Student: The target is a HEPN domain-containing protein from Candidatus Gottesmanbacteria.

Target sequence: MKKTNPSDWLFFAQSDLDGARILAHDGIYHIACFHCQQAAEKALKAYILSTGKVPPKVHTLQELAERAAKTLREIEQFRRQLIVLDTFYIPTRYPDALPGSLPEGLPTKRDAEEAITMAEQLLTLTQEHI

Starting minibinder: MISKKEALKILKKYAKEALEILKRADENGGIYSEEDEERHDEIIRLIKEILEAIKELSKRERTILKVKLSALIDEDISEEEIMKVFKEVS

Computed backbone of the complex, before any changes:
Amino acid sequence: MKKTNPSDWLFFAQSDLDGARILAHDGIYHIACFHCQQAAEKALKAYILSTGKVPPKVHTLQELAERAAKTLREIEQFRRQLIVLDTFYIPTRYPDALPGSLPEGLPTKRDAEEAITMAEQLLTLTQEHI
Amino acid sequence: MISKKEALKILKKYAKEALEILKRADENGGIYSEEDEERHDEIIRLIKEILEAIKELSKRERTILKVKLSALIDEDISEEEIMKVFKEVS
């Protein structure tokens, strides 16, 4: 089986977070929030991989967090934030999978700012323990 | 240091090769051959190194490129979508 190392996941997790900041600055809040979810997903996968396990091929932050929390209990502090971030995932094959729920009237500037903060905190936590 | 133009050309070639490997794995139930697995790992490392080495990109261009190319790790993304980013930053 192919194994990407933790530094590759972290490098691209940071890339998603940086992209979220640019998008939020440009007023494209729903896509910024999506990239915050992606940053969190990659950060958790990086941590799981660093423990010698294969990260599951899922996008659900709750499932990833449950696995990571078995060896990093501090992730439990992020449970509510991860629930919020999970709401921002947009399947790449179906960018309009929830068309009434994602158009311009969805995440606000405040939602994007909060999502960025949540993703930053999670990325920092995982980087400190890898 | 390599020029922006030359670096983007190299990145494009690696991205295309990585997409072909991902496509072969997808067509085989998500299973890589040993050669493809080793080559894919190598390509991802090289892409990361090149992205870190280019100094002539703006912070915005670098971020856009990094975000789009992250899909080459294991995401399902079209070649057309990946190649668009090279036009945007060139």
């Amino acid at each position: 089986m192919k194994k990407t190392n933790p530094s590759d996941w972290l490098f691209f997790a940071q890339s998603d977070l940086d992209g979220a900041r640019i998008l939020a600055h440009d007023g494209i809040y729903h896509i910024a929030c999506f990239h915050c979810q992606q940053a969190a997903e990659k950060a958790l996968k990086a941590y799981i991989l660093s423990t010698g396990k294969v990260p599951p091929k899922v996008h659900t932050l709750q499932e990833l967090a449950e696995r990571a929390a078995k060896t990093l209990r501090e992730i439990e502090q992020f449970r509510r934030q991860l629930i919020v971030l999970d709401t921002f995932y947009i399947p790449t094959r179906y960018p309009d999978a929830l068309p009434g729920s994602l158009p311009e009237g969805l995440p606000t500037k405040r939602d994007a700012e909060e999502a960025i903060t949540m993703a930053e905190q999670l990325l920092t936590l995982t980087q400190e323990h890898i | 240091m390599i020029s922006k133009k030359e670096a983007l050309k190299i990145l494009k070639k690696y991205a295309k090769e990585a997409l072909e490997i991902l496509k072969r794995a997808d067509e085989n139930g998500g299973i890589y051959s040993e050669e493809d697995e080793e080559r894919h790992d190598e390509i991802i490392r090289l892409i990361k190194e090149i992205l870190e080495a280019i100094k002539e990109l703006s912070k915005r261009e670098r971020t856009i490129l990094k975000v789009k190319l992250s899909a080459l790790i294991d995401e399902d993304i079209s070649e057309e979508e990946i190649m668009k980013v090279f036009k945007e930053v060139s």

All structures and effects on binding discussed here are computed predictions, not measurements.

How does the first candidate fare, with binder substitutions K48D and T63N?

Tutor: Predicted affinity decreases sharply. In the starting binder, K48 on helix 2 forms a salt bridge with target D8 and lies against target F11, while T63 on helix 3 touches target D18 and I22. The candidate cannot be placed reliably. An aspartate facing target D8 plausibly turns attraction into repulsion, though T63N may contribute. The start remains the reference, the best design so far, on which each candidate is built.

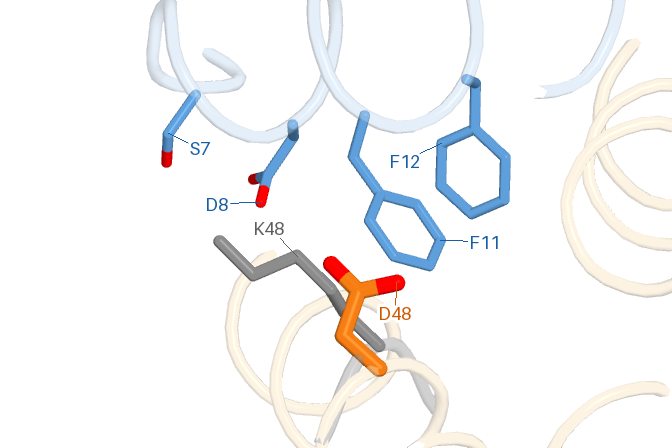
K48D is overlaid on the reference pose near target D8 and F11, with the old side chain gray, the new one orange and target residues blue. Throughout, dashed lines are the polar contacts of just the one model drawn; the text goes by what most predictions agree on, which may be fewer bonds.

Student: What about I64F, on helix 3?

Tutor: It is expected to enhance affinity greatly. I64 has no consistent target contact, whereas F64 rests against target I22 and L23. The larger ring probably reaches a hydrophobic patch that isoleucine leaves uncovered. This candidate becomes the reference.

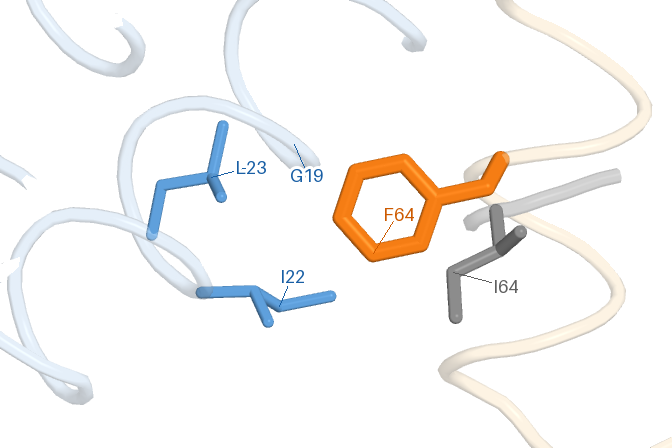
I64F is shown with target G19, I22 and L23.

Student: And I44L with I50F, both on helix 2?

Tutor: That pair is inferior by the score. L44 touches target D8 as I44 does, and neither residue at binder position 50 engages the target. Binder K48 gains a hydrogen bond to target S7, but binder D41 loses its contacts with target K3 and T4, which may outweigh the gain. Neither substitution is kept.

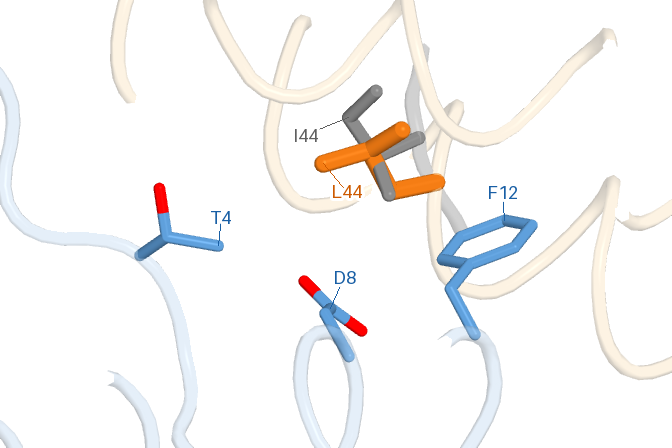
I44L appears beside target T4, D8 and F12.

Student: Suppose I44L comes with L22Y, on helix 1?

Tutor: The calculation strongly disfavors it. Binder position 22 goes from no regular contact to grazing target K57, while position 44 leaves target D8 and only brushes K2 and T4. Binder D74 and E75 gain salt bridges to target K45 and K57, but D74 also nears the like-charged target E41. This suggests a shifted fit, with no clear single cause.

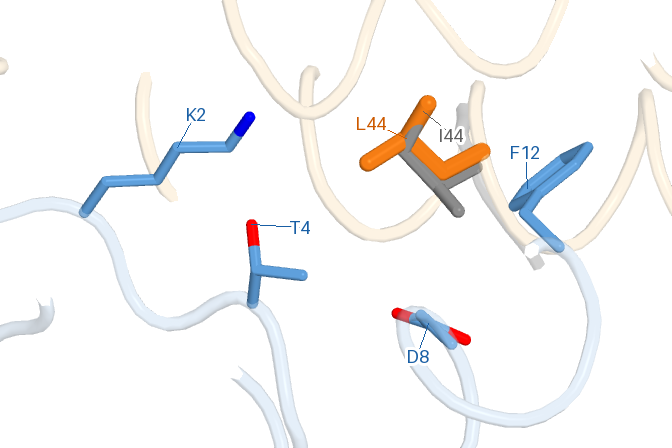
I44L is drawn with target K2, T4, D8 and F12.

Student: What does I44L do alone?

Tutor: Predicted affinity is essentially unchanged. Leucine keeps the contact with target D8 and adds T4, and binder D74 gains a backbone hydrogen bond to target K57. The two preceding losses therefore seem to involve the partner substitutions, alone or in combination with leucine. The reference keeps I44.

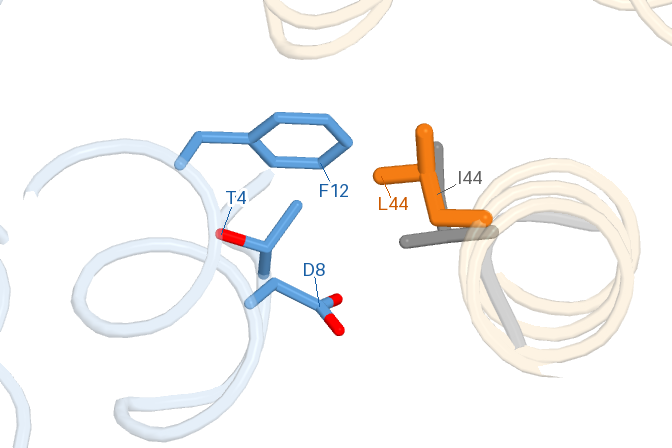
I44L is seen among target T4, D8 and F12.

Student: How do T63V and F64G compare with the reference?

Tutor: They are far inferior by the score, and no dependable binding arrangement emerges. In the reference, these neighbors cover target D18, I22 and L23. Glycine removes the ring and tends to destabilize helices, a likely cost, though the loss of threonine's hydroxyl cannot be assessed separately.

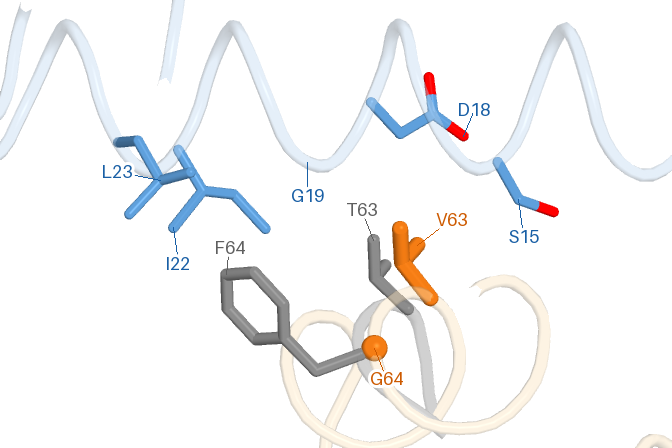
T63V and F64G are overlaid on the reference pose near target D18, I22 and L23.

Student: What happens with I44M and K66R?

Tutor: Predicted affinity decreases. Binder position 44 trades target D8 for F12. On helix 3, R66 preserves lysine's packing against target F11 and S15, and adds hydrogen bonds to S15 and the F11 backbone. These contacts do not explain the decline, but they show that extra hydrogen bonds need not improve a prediction.

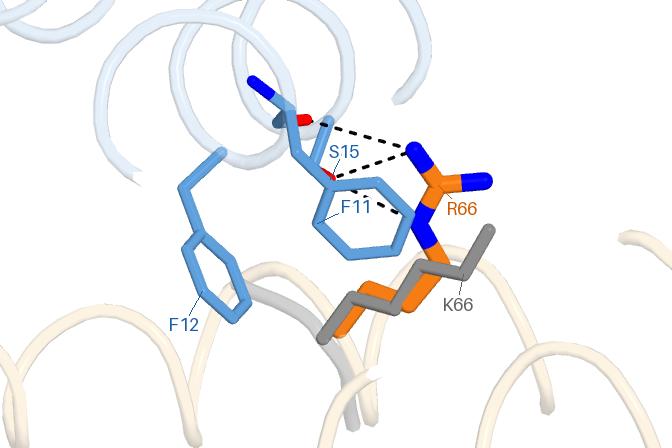
K66R is shown with target F11, F12 and S15.

Student: And I44V together with D76V?

Tutor: A large reduction in affinity is expected. In the reference, I44 touches target D8, while the loop residue D76 has no stable partner on the target. The candidate's placement is too uncertain to read contacts from. Shortening binder residue 44 or putting a hydrophobic group in the loop could each be costly.

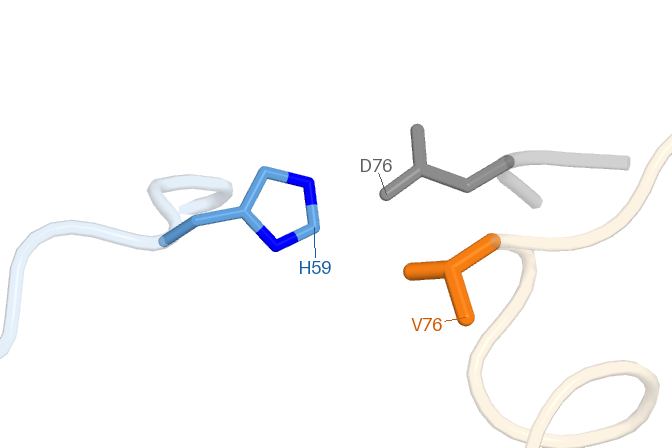
D76V is laid onto the reference pose, with target H59 drawn.

Student: What comes of R60W and D74L?

Tutor: They are heavily disfavored by the calculation. R60, on helix 3, lies along target I22 and forms a salt bridge with target D26, and the loop residue D74 touches target W9 and K57. The candidate has no trustworthy pose. Tryptophan cannot replace that salt bridge, which may account for part of the loss.

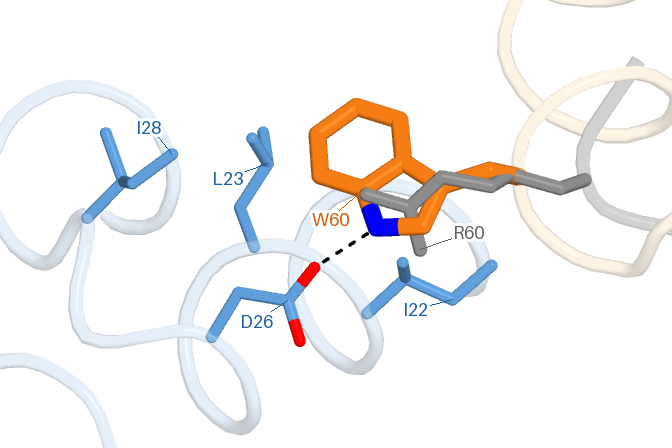
R60W appears with target I22, L23, D26 and I28.

Student: How about K48R with S70L?

Tutor: Predicted affinity drops steeply, and the complex is left unresolved. In the reference, K48 pairs with target D8 and touches F11 and F12, while S70 on helix 3 also meets target F12. Both replacements are larger, so crowding there is possible.

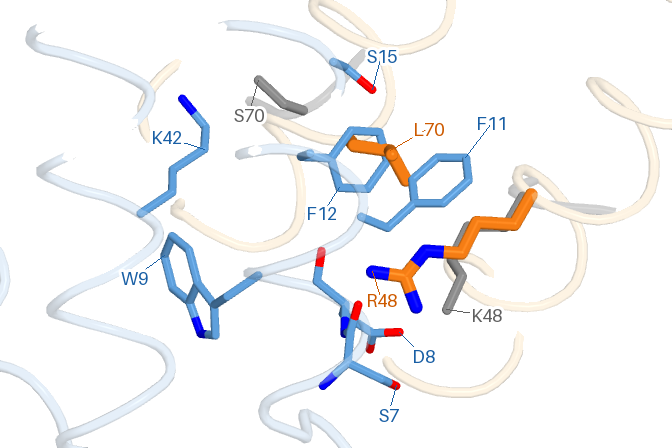
K48R and S70L are overlaid on the reference pose around target D8, W9, F11 and F12.

Student: And if K48R is paired with E81T, on helix 4?

Tutor: This candidate is about level by the score and is not adopted. R48 retains the salt bridge to target D8 and the contacts with F11 and F12, adding a hydrogen bond to target S7. Binder position 81 stays out of the interface. Since arginine is tolerated here, S70L is the likelier cause of the previous loss.

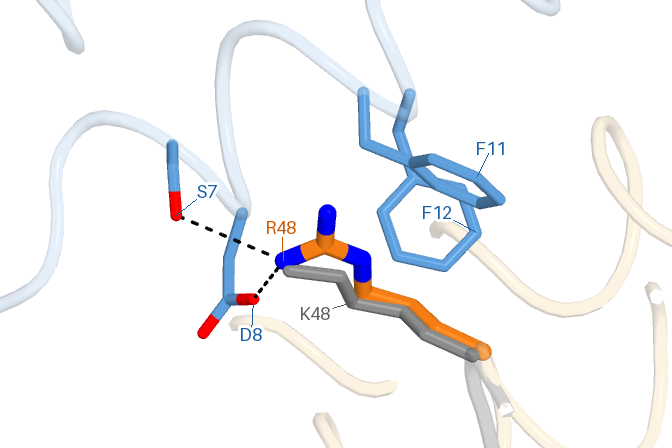
K48R is drawn with target S7, D8, F11 and F12.

Student: What is the effect of E37Y, on helix 2?

Tutor: It is expected to reduce affinity substantially. E37 only skims target K3 in this reference, whereas tyrosine lies against target K2 and K3, so packing does not explain the result. A negative charge may simply suit the neighborhood of those lysines better.

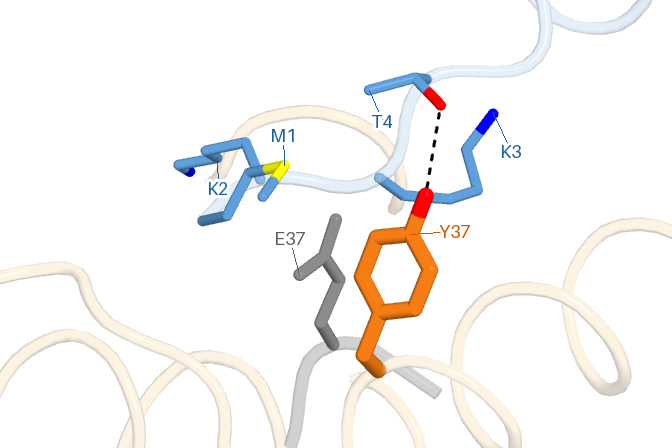
E37Y is shown beside target M1, K2, K3 and T4.

Student: Where do D26S and V67I lead?

Tutor: Predicted affinity increases. On helix 3, V67 touches only target S15, while I67 also reaches target D16 and H35. Binder position 26, on helix 1, has no lasting contact either way. Binder E37 gains contact with target M1 and a hydrogen bond to the K2 backbone, as binder D41 loses target K3 and T4. Isoleucine's extra carbon plausibly fills spare room, though its effect is not isolated. Both substitutions enter the reference.

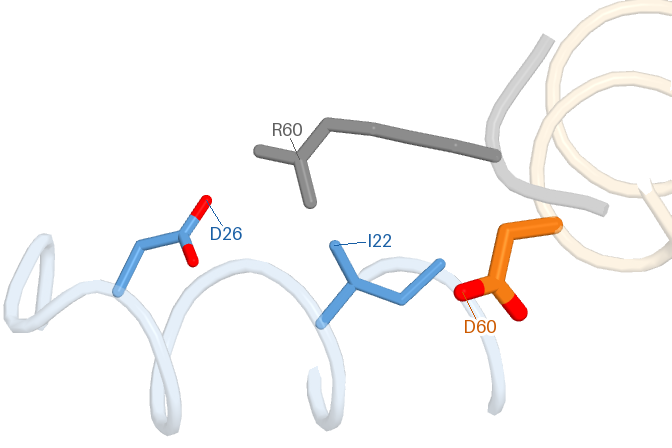
This close-up shows R60D on the earlier pose near target I22 and D26.

Student: Before going on, how does E52Q with R60D fare against the preceding reference, which has only I64F?

Tutor: It is far inferior by the score, with no reliable placement. E52, on helix 2, touches target F11 in that reference. Aspartate at binder position 60 would replace the salt bridge to target D26 with a meeting of like charges, a probable penalty, although E52Q may share the cost. The reference carried forward is still the one with D26S and V67I.

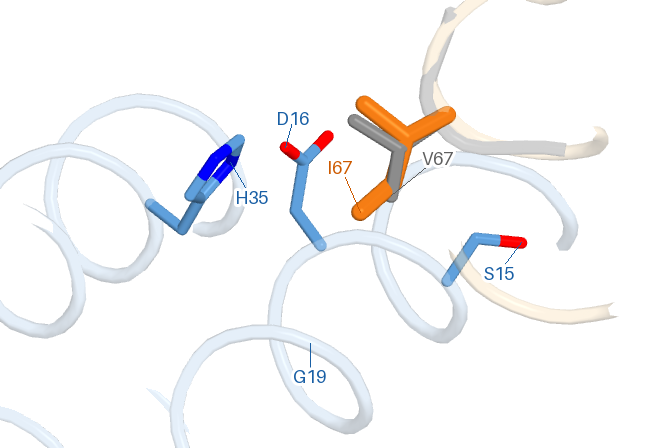
V67I is shown with target S15, D16, G19 and H35.

Student: What do L22Y and H40F do to that reference?

Tutor: The calculation favors them, and both are carried forward. On helix 2, H40 only grazes target K3 and T4, whereas F40 settles against K3, perhaps along its hydrocarbon stem. Binder position 22 has no regular contact before or after. In the binder's loop, D74 trades target W9 for a backbone hydrogen bond to target K3, and E75 meets target K57. The credit cannot be divided, but Y22 is evidently acceptable in this setting.

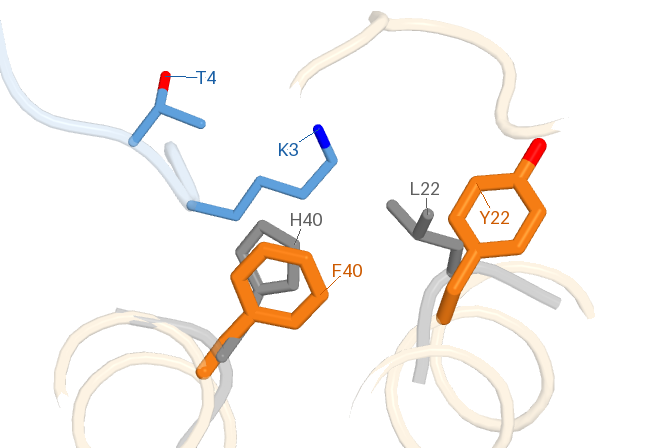
H40F and L22Y are drawn with target K3 and T4.

Student: How does E52M with E75A do?

Tutor: Predicted affinity decreases markedly. M52 still touches target F11, but A75 only brushes target K2 and K57, where glutamate rests against K57. Binder E37 also loses target M1 and its hydrogen bond to the K2 backbone. Removing an acid near target lysines may contribute, though neither substitution is tested alone.

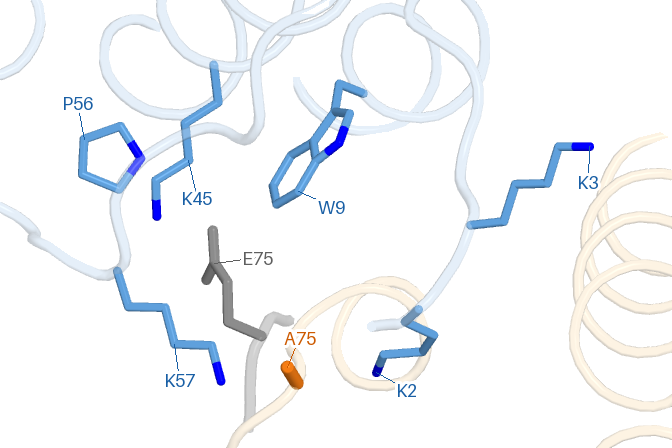
E75A appears with target K2, K3, W9 and K57.

Student: And K66V by itself?

Tutor: It is inferior by the score. Valine keeps lysine's contacts with target F11 and S15 and adds F12, yet binder E37 loses its hydrogen bond to the target K2 backbone. That loss, or valine's poorer fit to a helix, could matter; the local contacts offer no explanation. K66 stays.

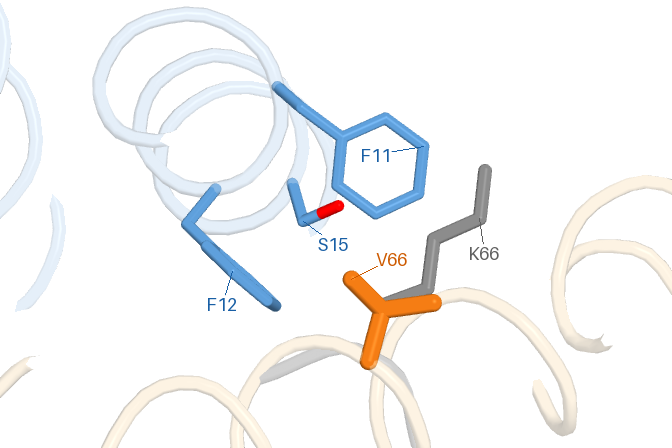
K66V is seen with target F11, F12 and S15.

Student: What about E37A and F64N?

Tutor: They are expected to reduce affinity greatly, and the candidate finds no convincing pose. In the reference, E37 hydrogen-bonds to the backbone of target M1 and K2, and F64 covers target G19, I22 and L23. Alanine's side chain cannot make those bonds, and asparagine is small and polar, so both sites probably suffer.

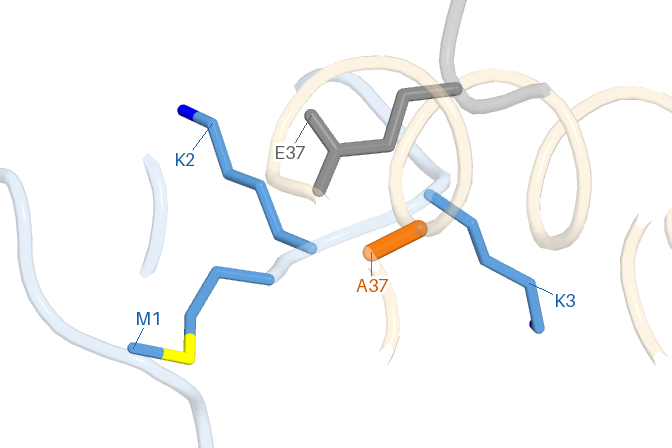
E37A is overlaid on the reference pose near target M1, K2 and K3.

Student: Which design is best overall?

Tutor: The one carrying L22Y, D26S, H40F, I64F and V67I. It is far superior to the start by the score, and its interface is predicted with confidence.

Final sequence: MISKKEALKILKKYAKEALEIYKRASENGGIYSEEDEERFDEIIRLIKEILEAIKELSKRERTFLKIKLSALIDEDISEEEIMKVFKEVS

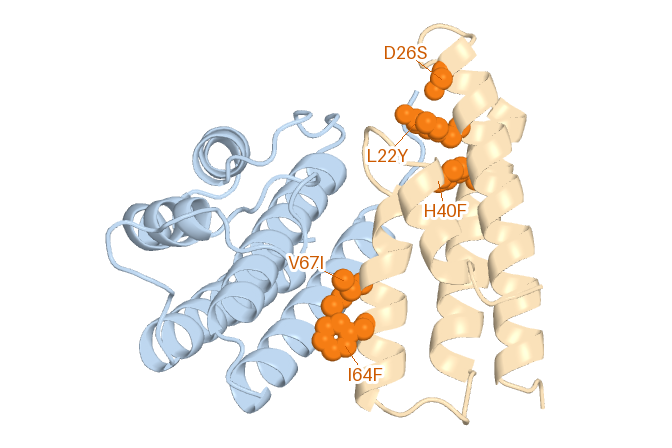
The final complex shows the target in pale blue and the binder in pale orange, with side chains that differ from the start as orange spheres.

Student: So what does this target want from a binder?

Tutor: The predictions most clearly favor a large hydrophobic ring at binder position 64, over target G19, I22 and L23. They also favor binder I67 against target S15, D16 and H35, and binder F40 against target K3, although each arrives with a second substitution.

Around these, they favor complementary charges: binder E37 by the target's lysine-rich N-terminus, lysine or arginine at binder position 48 opposite target D8, and binder R60 opposite target D26. Binder K66, a small S70 and I73 cover the target's aromatic stretch of W9, F11 and F12, and the binder's acidic loop lies by target K3 and K57. Isoleucine and leucine fare alike at binder position 44.

The calculation disfavors tyrosine at binder position 37 and valine at 66. On the less direct evidence of paired substitutions, it also argues against acids at 48 or 60, bulk at 70, removing the ring at 64, and stripping the acids from 74 to 76.